# A nanobody against a MoaF-like domain-containing protein

The binder, a nanobody (VHH), covers a patch of strands and adjoining loops on a MoaF-like domain-containing protein. The strands present aromatic and aliphatic side chains alongside a glutamate. One loop runs through glycine, alanine, leucine and lysine, while others carry aspartates.

Target sequence: MSKSFPYANRKFKLQMDNGLEVTNAYSGDGKTLNIEFLNGALKGTAMSVPFTWKAVTDKHFLISWQETDKSTVVHCDNFADKKSYAYYTMMDGSFFVMEGVIEEMA

Starting nanobody: QVQLVESGGGMVQPGGSLRLSCAASGFTFSNYFMSWVRRAPGKGPEWVSTINPDGSLTSYADSVKGRFTISRDNAKNTLYLQMNSLKPEDTALYYCTAAKGPRGAPTLEDFDYWGQGTQVTVSS

Structure prediction before any mutation:
Amino acid sequence: MSKSFPYANRKFKLQMDNGLEVTNAYSGDGKTLNIEFLNGALKGTAMSVPFTWKAVTDKHFLISWQETDKSTVVHCDNFADKKSYAYYTMMDGSFFVMEGVIEEMA
Amino acid sequence: QVQLVESGGGMVQPGGSLRLSCAASGFTFSNYFMSWVRRAPGKGPEWVSTINPDGSLTSYADSVKGRFTISRDNAKNTLYLQMNSLKPEDTALYYCTAAKGPRGAPTLEDFDYWGQGTQVTVSS
Repeated sequence: MSKSFPYANRKFKLQMDNGLEVTNAYSGDGKTLNIEFLNGALKGTAMSVPFTWKAVTDKHFLISWQETDKSTVVHCDNFADKKSYAYYTMMDGSFFVMEGVIEEMA
Repeated sequence: QVQLVESGGGMVQPGGSLRLSCAASGFTFSNYFMSWVRRAPGKGPEWVSTINPDGSLTSYADSVKGRFTISRDNAKNTLYLQMNSLKPEDTALYYCTAAKGPRGAPTLEDFDYWGQGTQVTVSS
């Protein structure tokens, strides 16, 4: 029996080392992620995508999804220690590695 | 050779409309975030709007929201900007730009390719 996603129905702000700021909001069923851009060229836009997850330790979660253009995003998120690592591969093979702070929003 | 060629600029009265086009060649257009950046006389560059590779996400500077619409036709390798309700402060040289990947705040350093620009002049 698989465990439910512990952060379902919760919303987080991410601030990455390249300056990107987004919110990640997880649906109540733990299967959909809503991403809203808080700054940058896409500020004020949002997308909703299905995601997959795996708890690697009691603190570290692998969270992955494909964006609408089929780019692949993999996070390692440590919600307890407020650290996020992101690996982003575009369809043309461009590859971006980011890390930053993840904090729950009130 | 990468080329971005803007067209559709001109003179228009306040309240008027223009549609800018940008023809792209020499790179895989459908893999790039495309943007419009403008430079008013005596001012630095100002980001106007961005559209993601498949066109599903768009964003606008506050100064143009509700008046400007960015779009793309990936089959024709063409970027568009529909500008409605034009104001004198929209007067500028409008550049088509391209960048790979998501970036933080839009800066000139985030754009890999730039066009030469097309002039838009809004005056009575």

Every structure and outcome here comes from computation, and nothing has been measured. Residues are numbered sequentially along each chain, not by an antibody scheme. The candidates form a ranked series, each made by editing the best design so far and then compared with it.

## CDR2, CDR3 and the target's loops

S56N/G104Y, with one edit in CDR2 and one in CDR3, is predicted to be damaging. In the starting binder, Ser56 only grazes target Thr68, and Gly104 only grazes target Ala41. The candidate cannot be placed reliably on the target, so its contacts are unknown. Replacing glycine with a large ring may crowd or reshape CDR3, but the two edits cannot be judged separately.

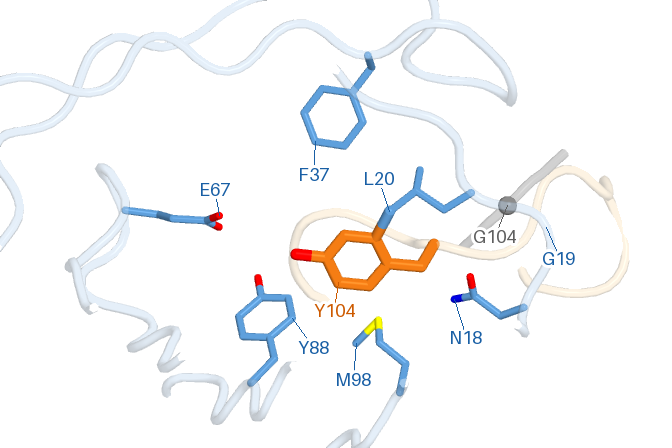
G104Y, with the old residue in gray, the new one in orange and target residues, including Leu20, Phe37 and Tyr88, in blue. Only one of the repeated predictions is pictured each time, with dashes for its possible hydrogen bonds; the text counts only contacts that most of the models share.

With K100E in CDR3, the modelled interaction gets weaker. Binder Lys100 forms a salt bridge with target Asp92 and a hydrogen bond with target Ser94. The glutamate version has no dependable pose, but a likely explanation is that reversing the charge turns attraction to the aspartate into repulsion.

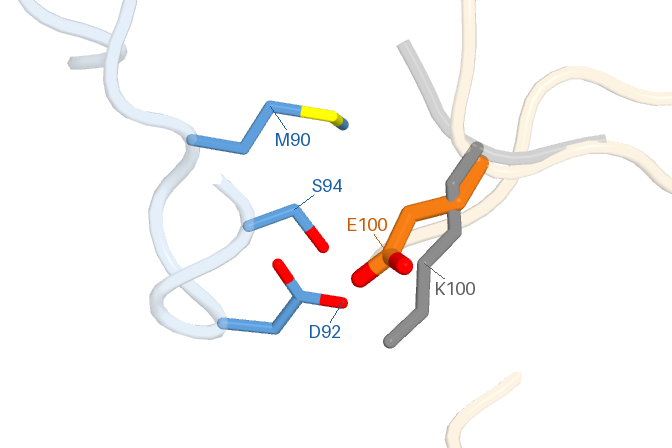
K100E laid onto the earlier design's pose, beside target Met90, Asp92 and Ser94.

The CDR2 edit D54Y is computed to be unfavorable. Binder Asp54 rests against target Asp69, so removing one of two neighboring acids might seem helpful. The candidate's placement is uncertain, however, and offers no explanation. Tyrosine may simply be too bulky for this polar edge.

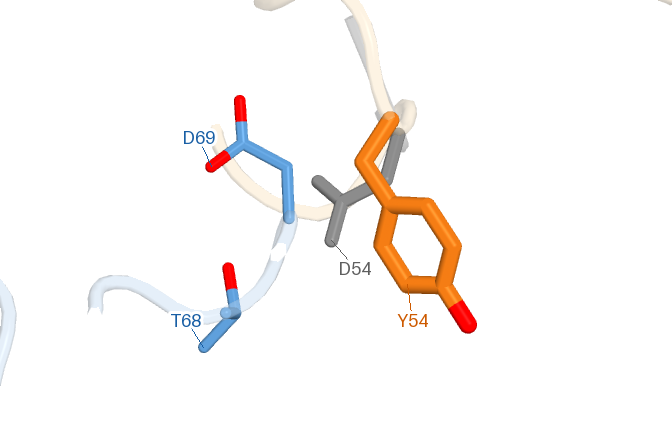
D54Y next to target Thr68 and Asp69.

The modelled interface deteriorates with L57I/S59L, both in CDR2. Binder Leu57 and Ser59 lie against target Leu42, and the serine also hydrogen-bonds to the backbone of target Ala41 and Lys43. A leucine side chain cannot make those bonds, and isoleucine branches closer to the backbone than the leucine it replaces. Either could matter, but no trustworthy pose emerges. The starting design remains the best so far.

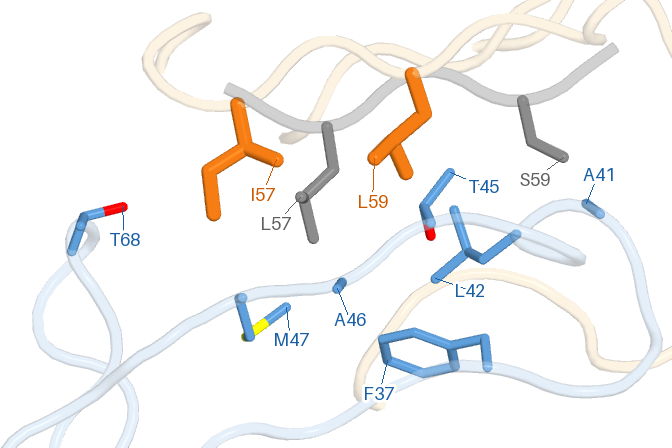
L57I/S59L among target residues including Ala41, Leu42, Thr45 and Met47.

## CDR3 and the strand surface

P106V in CDR3 is predicted to be strongly advantageous. Binder Pro106 sits against Gly40 in a target loop, whereas Val106 meets Gly19 and Leu20 on a target strand. The branched, nonpolar valine is a natural partner for leucine, and removing the proline ring may also let CDR3 settle differently. This edit is carried forward.

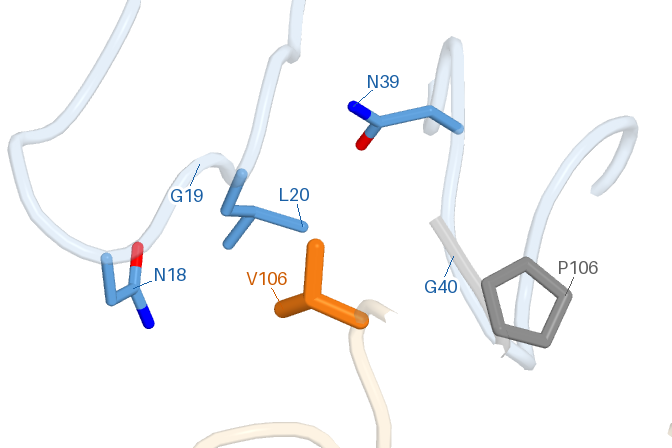
P106V with the old binder laid onto the new pose, near target Gly19, Leu20 and Gly40.

With R103Y, also in CDR3, the modelled interaction gets stronger. Binder Arg103 lies against target Phe37 and Tyr88 and forms a salt bridge with target Glu67. Tyrosine keeps both aromatic neighbors, adds target Leu42 and hydrogen-bonds to the glutamate. A ring with a polar tip appears to suit this mostly hydrophobic site better than a charged chain. Although binder Lys100 loses its hydrogen bond to target Ser94, R103Y joins P106V in the best design so far.

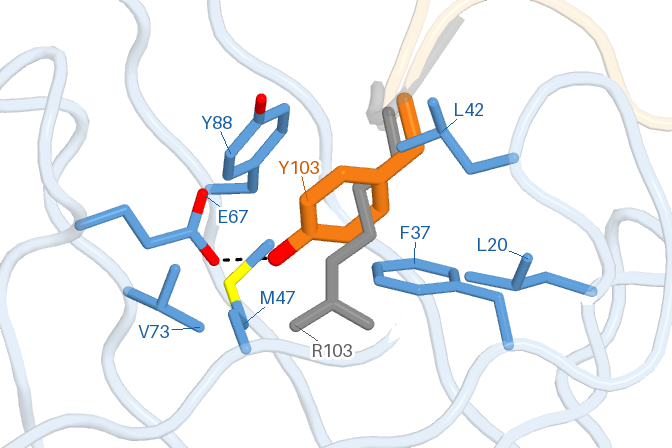
R103Y surrounded by target residues including Phe37, Leu42, Glu67 and Tyr88.

The CDR3 pair Y103R/D110Y is computed to be highly unfavorable. It removes binder Tyr103, with its hydrophobic contacts and its hydrogen bond to target Glu67, and replaces Asp110, which has no lasting contact with the target. No reliable pose results. The previous comparison suggests that returning to arginine explains part of the loss, but D110Y is not tested alone.

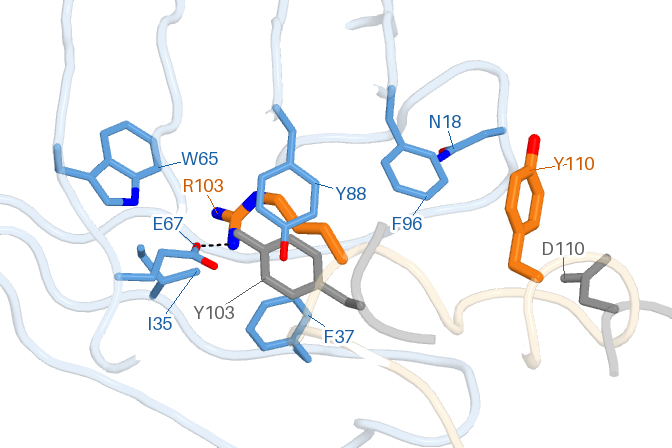
Y103R/D110Y with target residues including Phe37, Glu67, Tyr88 and Phe96.

K100E, now on the P106V/R103Y background, is predicted to be damaging. This time the candidate can be placed: the salt bridge from binder Lys100 to target Asp92 is gone, and Glu100 merely brushes target Ser94 and Phe96. An acid here seems to give up a charge pair while gaining little in return.

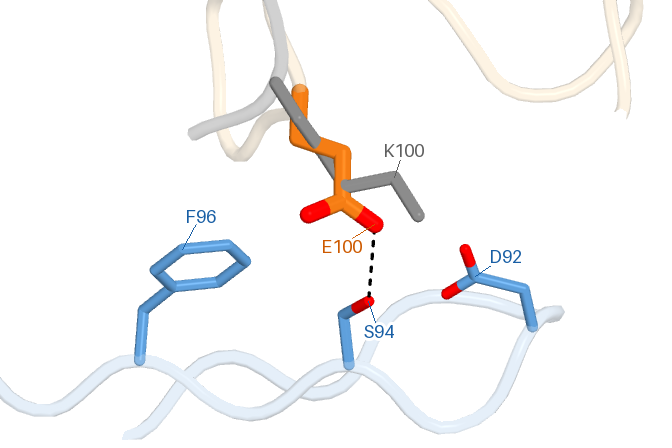
K100E beside target Asp92, Ser94 and Phe96.

## Around target Ala41 and Leu42

With S59W in CDR2, the modelled interface deteriorates sharply. Binder Ser59 fits against target Leu42 while hydrogen-bonding to the backbone on either side of it. Tryptophan is far larger and lacks the hydroxyl. The candidate's position on the target is unresolved, but the result suggests that this close approach needs a small polar residue.

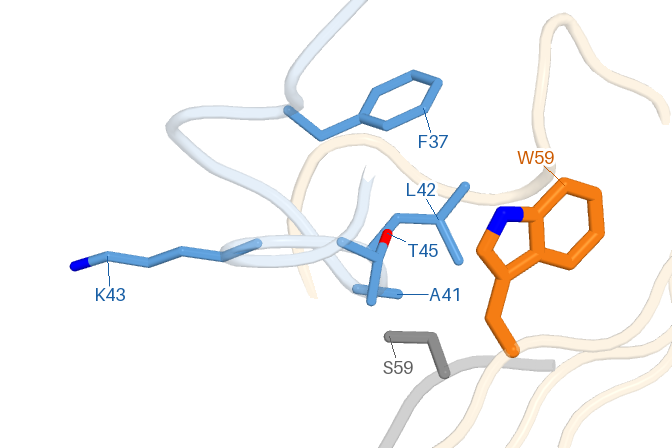
S59W near target Phe37, Ala41, Leu42, Lys43 and Thr45.

T50F, another CDR2 edit, is predicted to be severely damaging. Binder Thr50 touches target Ala41 and hydrogen-bonds to its backbone. Phenylalanine touches target Ala41 and Leu42 but cannot supply that bond. Elsewhere, binder Phe33 loses target Leu42, binder Tyr103 trades target Tyr88 for Met47, and binder Lys100 gains target Met90. The ring appears to disturb its neighbors, and the added nonpolar contacts do not compensate.

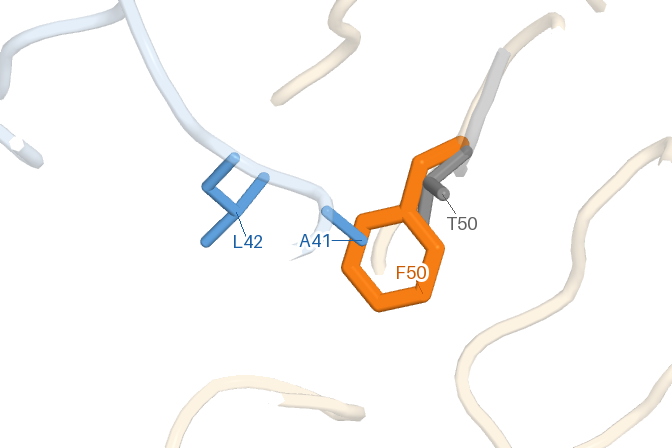
T50F beside target Ala41 and Leu42.

F33L/T58I, spanning CDR1 and CDR2, is computed to be favorable. Binder Phe33 contacts target Leu42, while the smaller Leu33 nestles against both Ala41 and Leu42. Binder position 58 only skims target Thr45 before and after. Binder Asn31 and Asp54 gain hydrogen bonds to target Asp92 and Thr68, respectively, and framework Trp47 reaches target Gly40, although binder Ser59 loses its bond to the target's Ala41 backbone. A closer fit around the loop is plausible, but neither edit is isolated. Both are carried forward with P106V/R103Y.

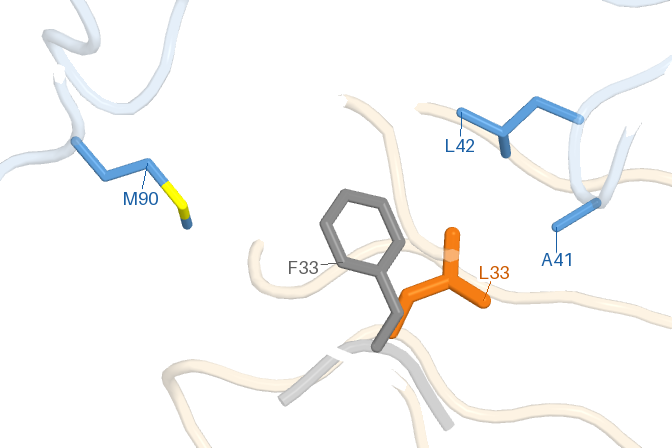
F33L with target Ala41, Leu42 and Met90.

The modelled interaction gets much weaker with L33Y/S59E. Binder Tyr33 retains target Leu42 but not Ala41. Binder Glu59 lies along target Leu42, Lys43 and Thr45 without the serine's hydrogen bond to the Lys43 backbone. Binder Thr50 and Asp54 also lose their hydrogen bonds to target Ala41 and Thr68, and binder Trp47 parts from target Gly40. Both new side chains are larger and may together hold the binder away from its earlier fit.

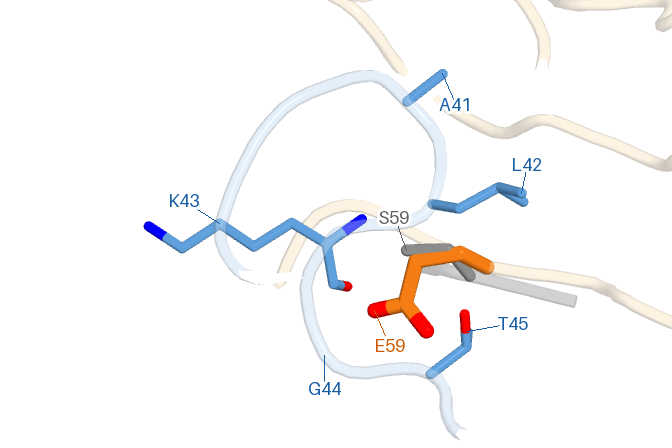
S59E along the target stretch from Ala41 to Thr45.

A105F in CDR3 is computed to be very unfavorable. Binder Ala105 forms a backbone-to-backbone hydrogen bond with target Ala41. Phe105 keeps no consistent contact with the target, and binder Trp47 loses target Gly40. Even a backbone bond can depend on the side chain, probably because a small one lets the two chains come close enough.

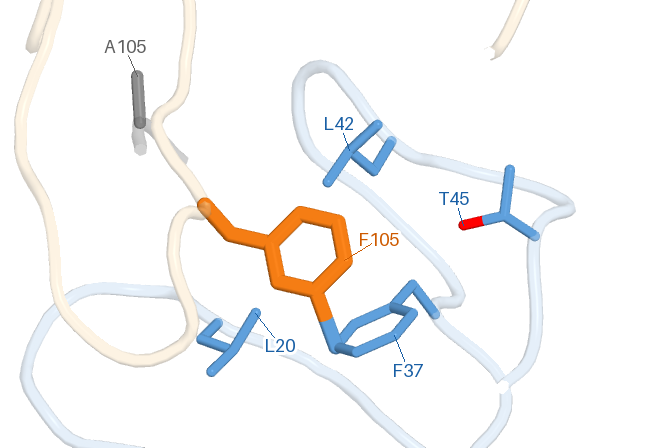
A105F with the old binder laid onto the new pose, near target Leu20, Phe37, Leu42 and Thr45.

## Target Asp92 and the face around Met47 and Tyr88

With K100M in CDR3, the modelled interface deteriorates. Methionine has much of lysine's length and makes a nonpolar contact with target Met90. It gives up the salt bridge to target Asp92 and the hydrogen bond to target Ser94, which is present again in the best design so far. Length without charge seems insufficient.

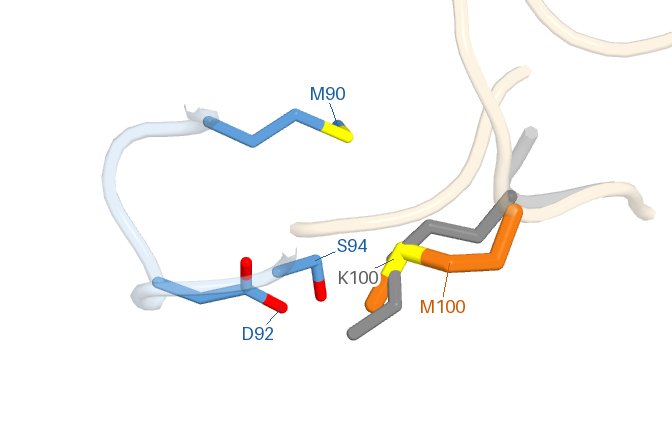
K100M near target Met90, Asp92 and Ser94.

N31T/L57E, in CDR1 and CDR2, is predicted to be highly damaging. Binder Asn31 hydrogen-bonds to target Asp92, and binder Leu57 rests on target Leu42 and Met47. Threonine may fall short of the aspartate, while glutamate would bring a charge against a hydrophobic patch. The candidate cannot be positioned with confidence, and the share of each edit is unknown.

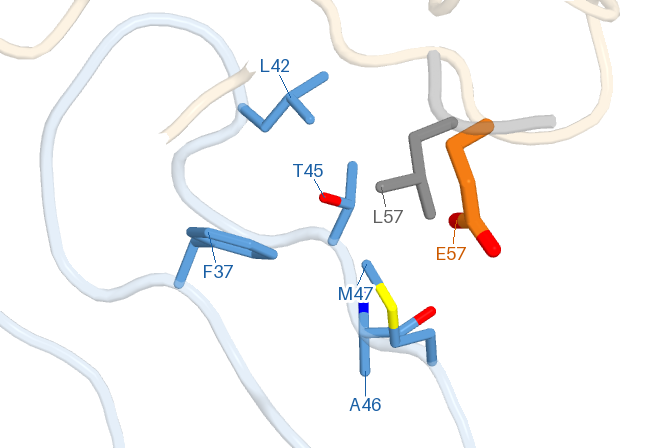
L57E facing target residues including Phe37, Leu42 and Met47.

K100G makes the modelled interaction weaker. With no side chain, binder Gly100 loses the links to target Asp92 and Ser94 and finds no stable replacement. Nearby binder Pro102 also loses target Met98, perhaps because CDR3 becomes more flexible. As with glutamate and methionine, the missing positive charge is a likely cause.

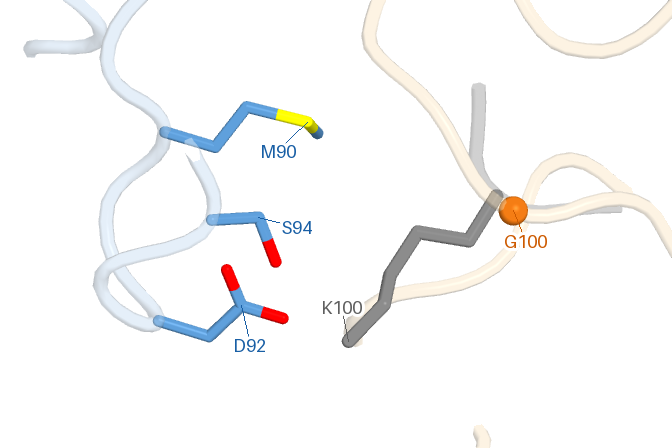
K100G shown with target Met90, Asp92 and Ser94.

The CDR3 pair Y103I/A105N is computed to be strongly unfavorable. Binder Ile103 still touches target Phe37, Leu42, Met47 and Glu67, but lacks tyrosine's hydrogen bond to the glutamate and its contact with target Leu20. It meets target Tyr88 through a backbone hydrogen bond instead of packing. Binder Asn105 lies against target Leu20, and the backbone bond with target Ala41 passes from binder position 105 to Val106. Binder Leu33 loses its contact with that alanine, and binder Thr50 its hydrogen bond. This suggests a shifted fit along the target loop, for which either edit could be responsible.

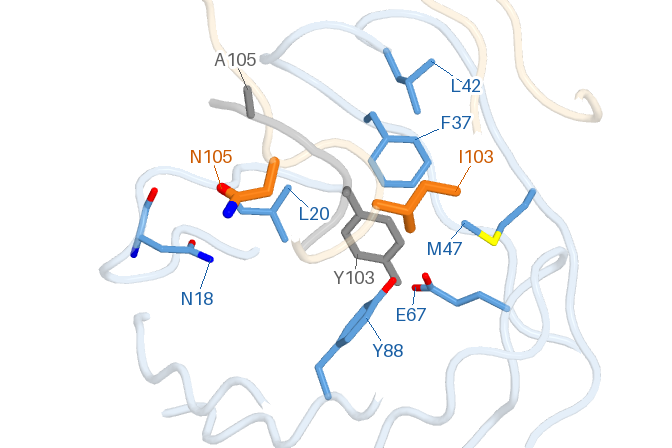
Y103I/A105N amid target residues including Leu20, Phe37, Leu42, Glu67 and Tyr88.

G101Y in CDR3 is predicted to be damaging. Binder Gly101 hardly reaches target Phe96, whereas Tyr101 hydrogen-bonds to target Glu67 and leans on target Met90. Binder Pro102, meanwhile, loses target Met98. The contacts alone do not explain the result, though glycine may permit a loop shape that tyrosine does not.

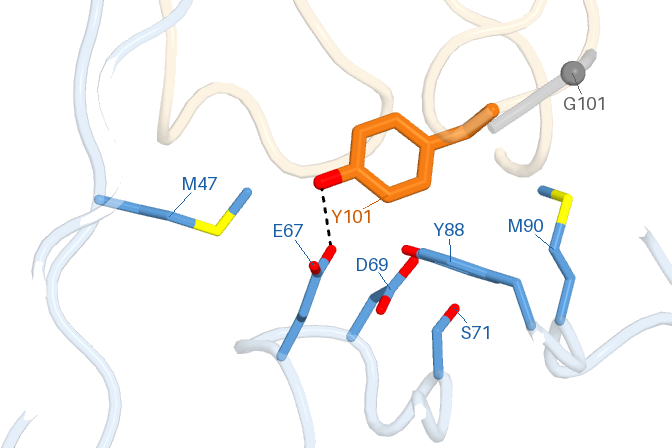
G101Y with the old binder laid onto the new pose, near target Glu67, Tyr88 and Met90.

## The whole interface

The best design overall carries F33L/T58I/R103Y/P106V. Its modelled interaction is far stronger than that of the starting design, and its interface is predicted with confidence.

Final sequence: QVQLVESGGGMVQPGGSLRLSCAASGFTFSNYLMSWVRRAPGKGPEWVSTINPDGSLISYADSVKGRFTISRDNAKNTLYLQMNSLKPEDTALYYCTAAKGPYGAVTLEDFDYWGQGTQVTVSS

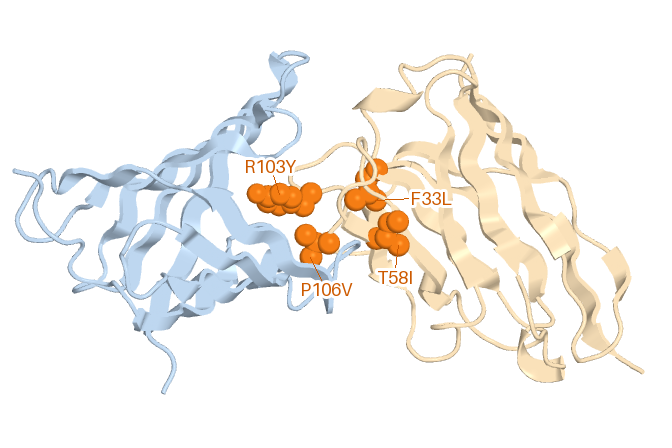
The whole final complex, with the target in pale blue, the binder in pale orange and the side chains that differ from the start as orange spheres.

On the target's strands, the predictions favor a tyrosine at binder position 103, with its ring among target Leu20, Phe37, Leu42, Met47 and Tyr88 and a hydrogen bond to target Glu67. They prefer valine to proline at binder position 106, against target Gly19 and Leu20. Binder Pro102 covers target Tyr88, Phe96 and Met98, though it is never varied. At target Asp92, the preferred partner is a positively charged lysine at binder position 100, accompanied by a hydrogen bond from binder Asn31.

Around target Ala41 and Leu42, the predictions favor modest side chains that leave the target backbone within reach. The binder's Thr50 and Ser59 hydrogen-bond to it, as does the backbone of Ala105. Leucines at binder positions 33 and 57 supply nonpolar contact, although the evidence for them, as for Ile58, comes from paired edits.

The predictions argue against large rings at binder positions 50, 54, 59, 101 and 105, and against removing or reversing the charge at 100. Less certainly, they disfavor acids at 57 and 59 and a ring at 104. Extra bulk is not expected to pay when it costs a hydrogen bond to the backbone of this target loop.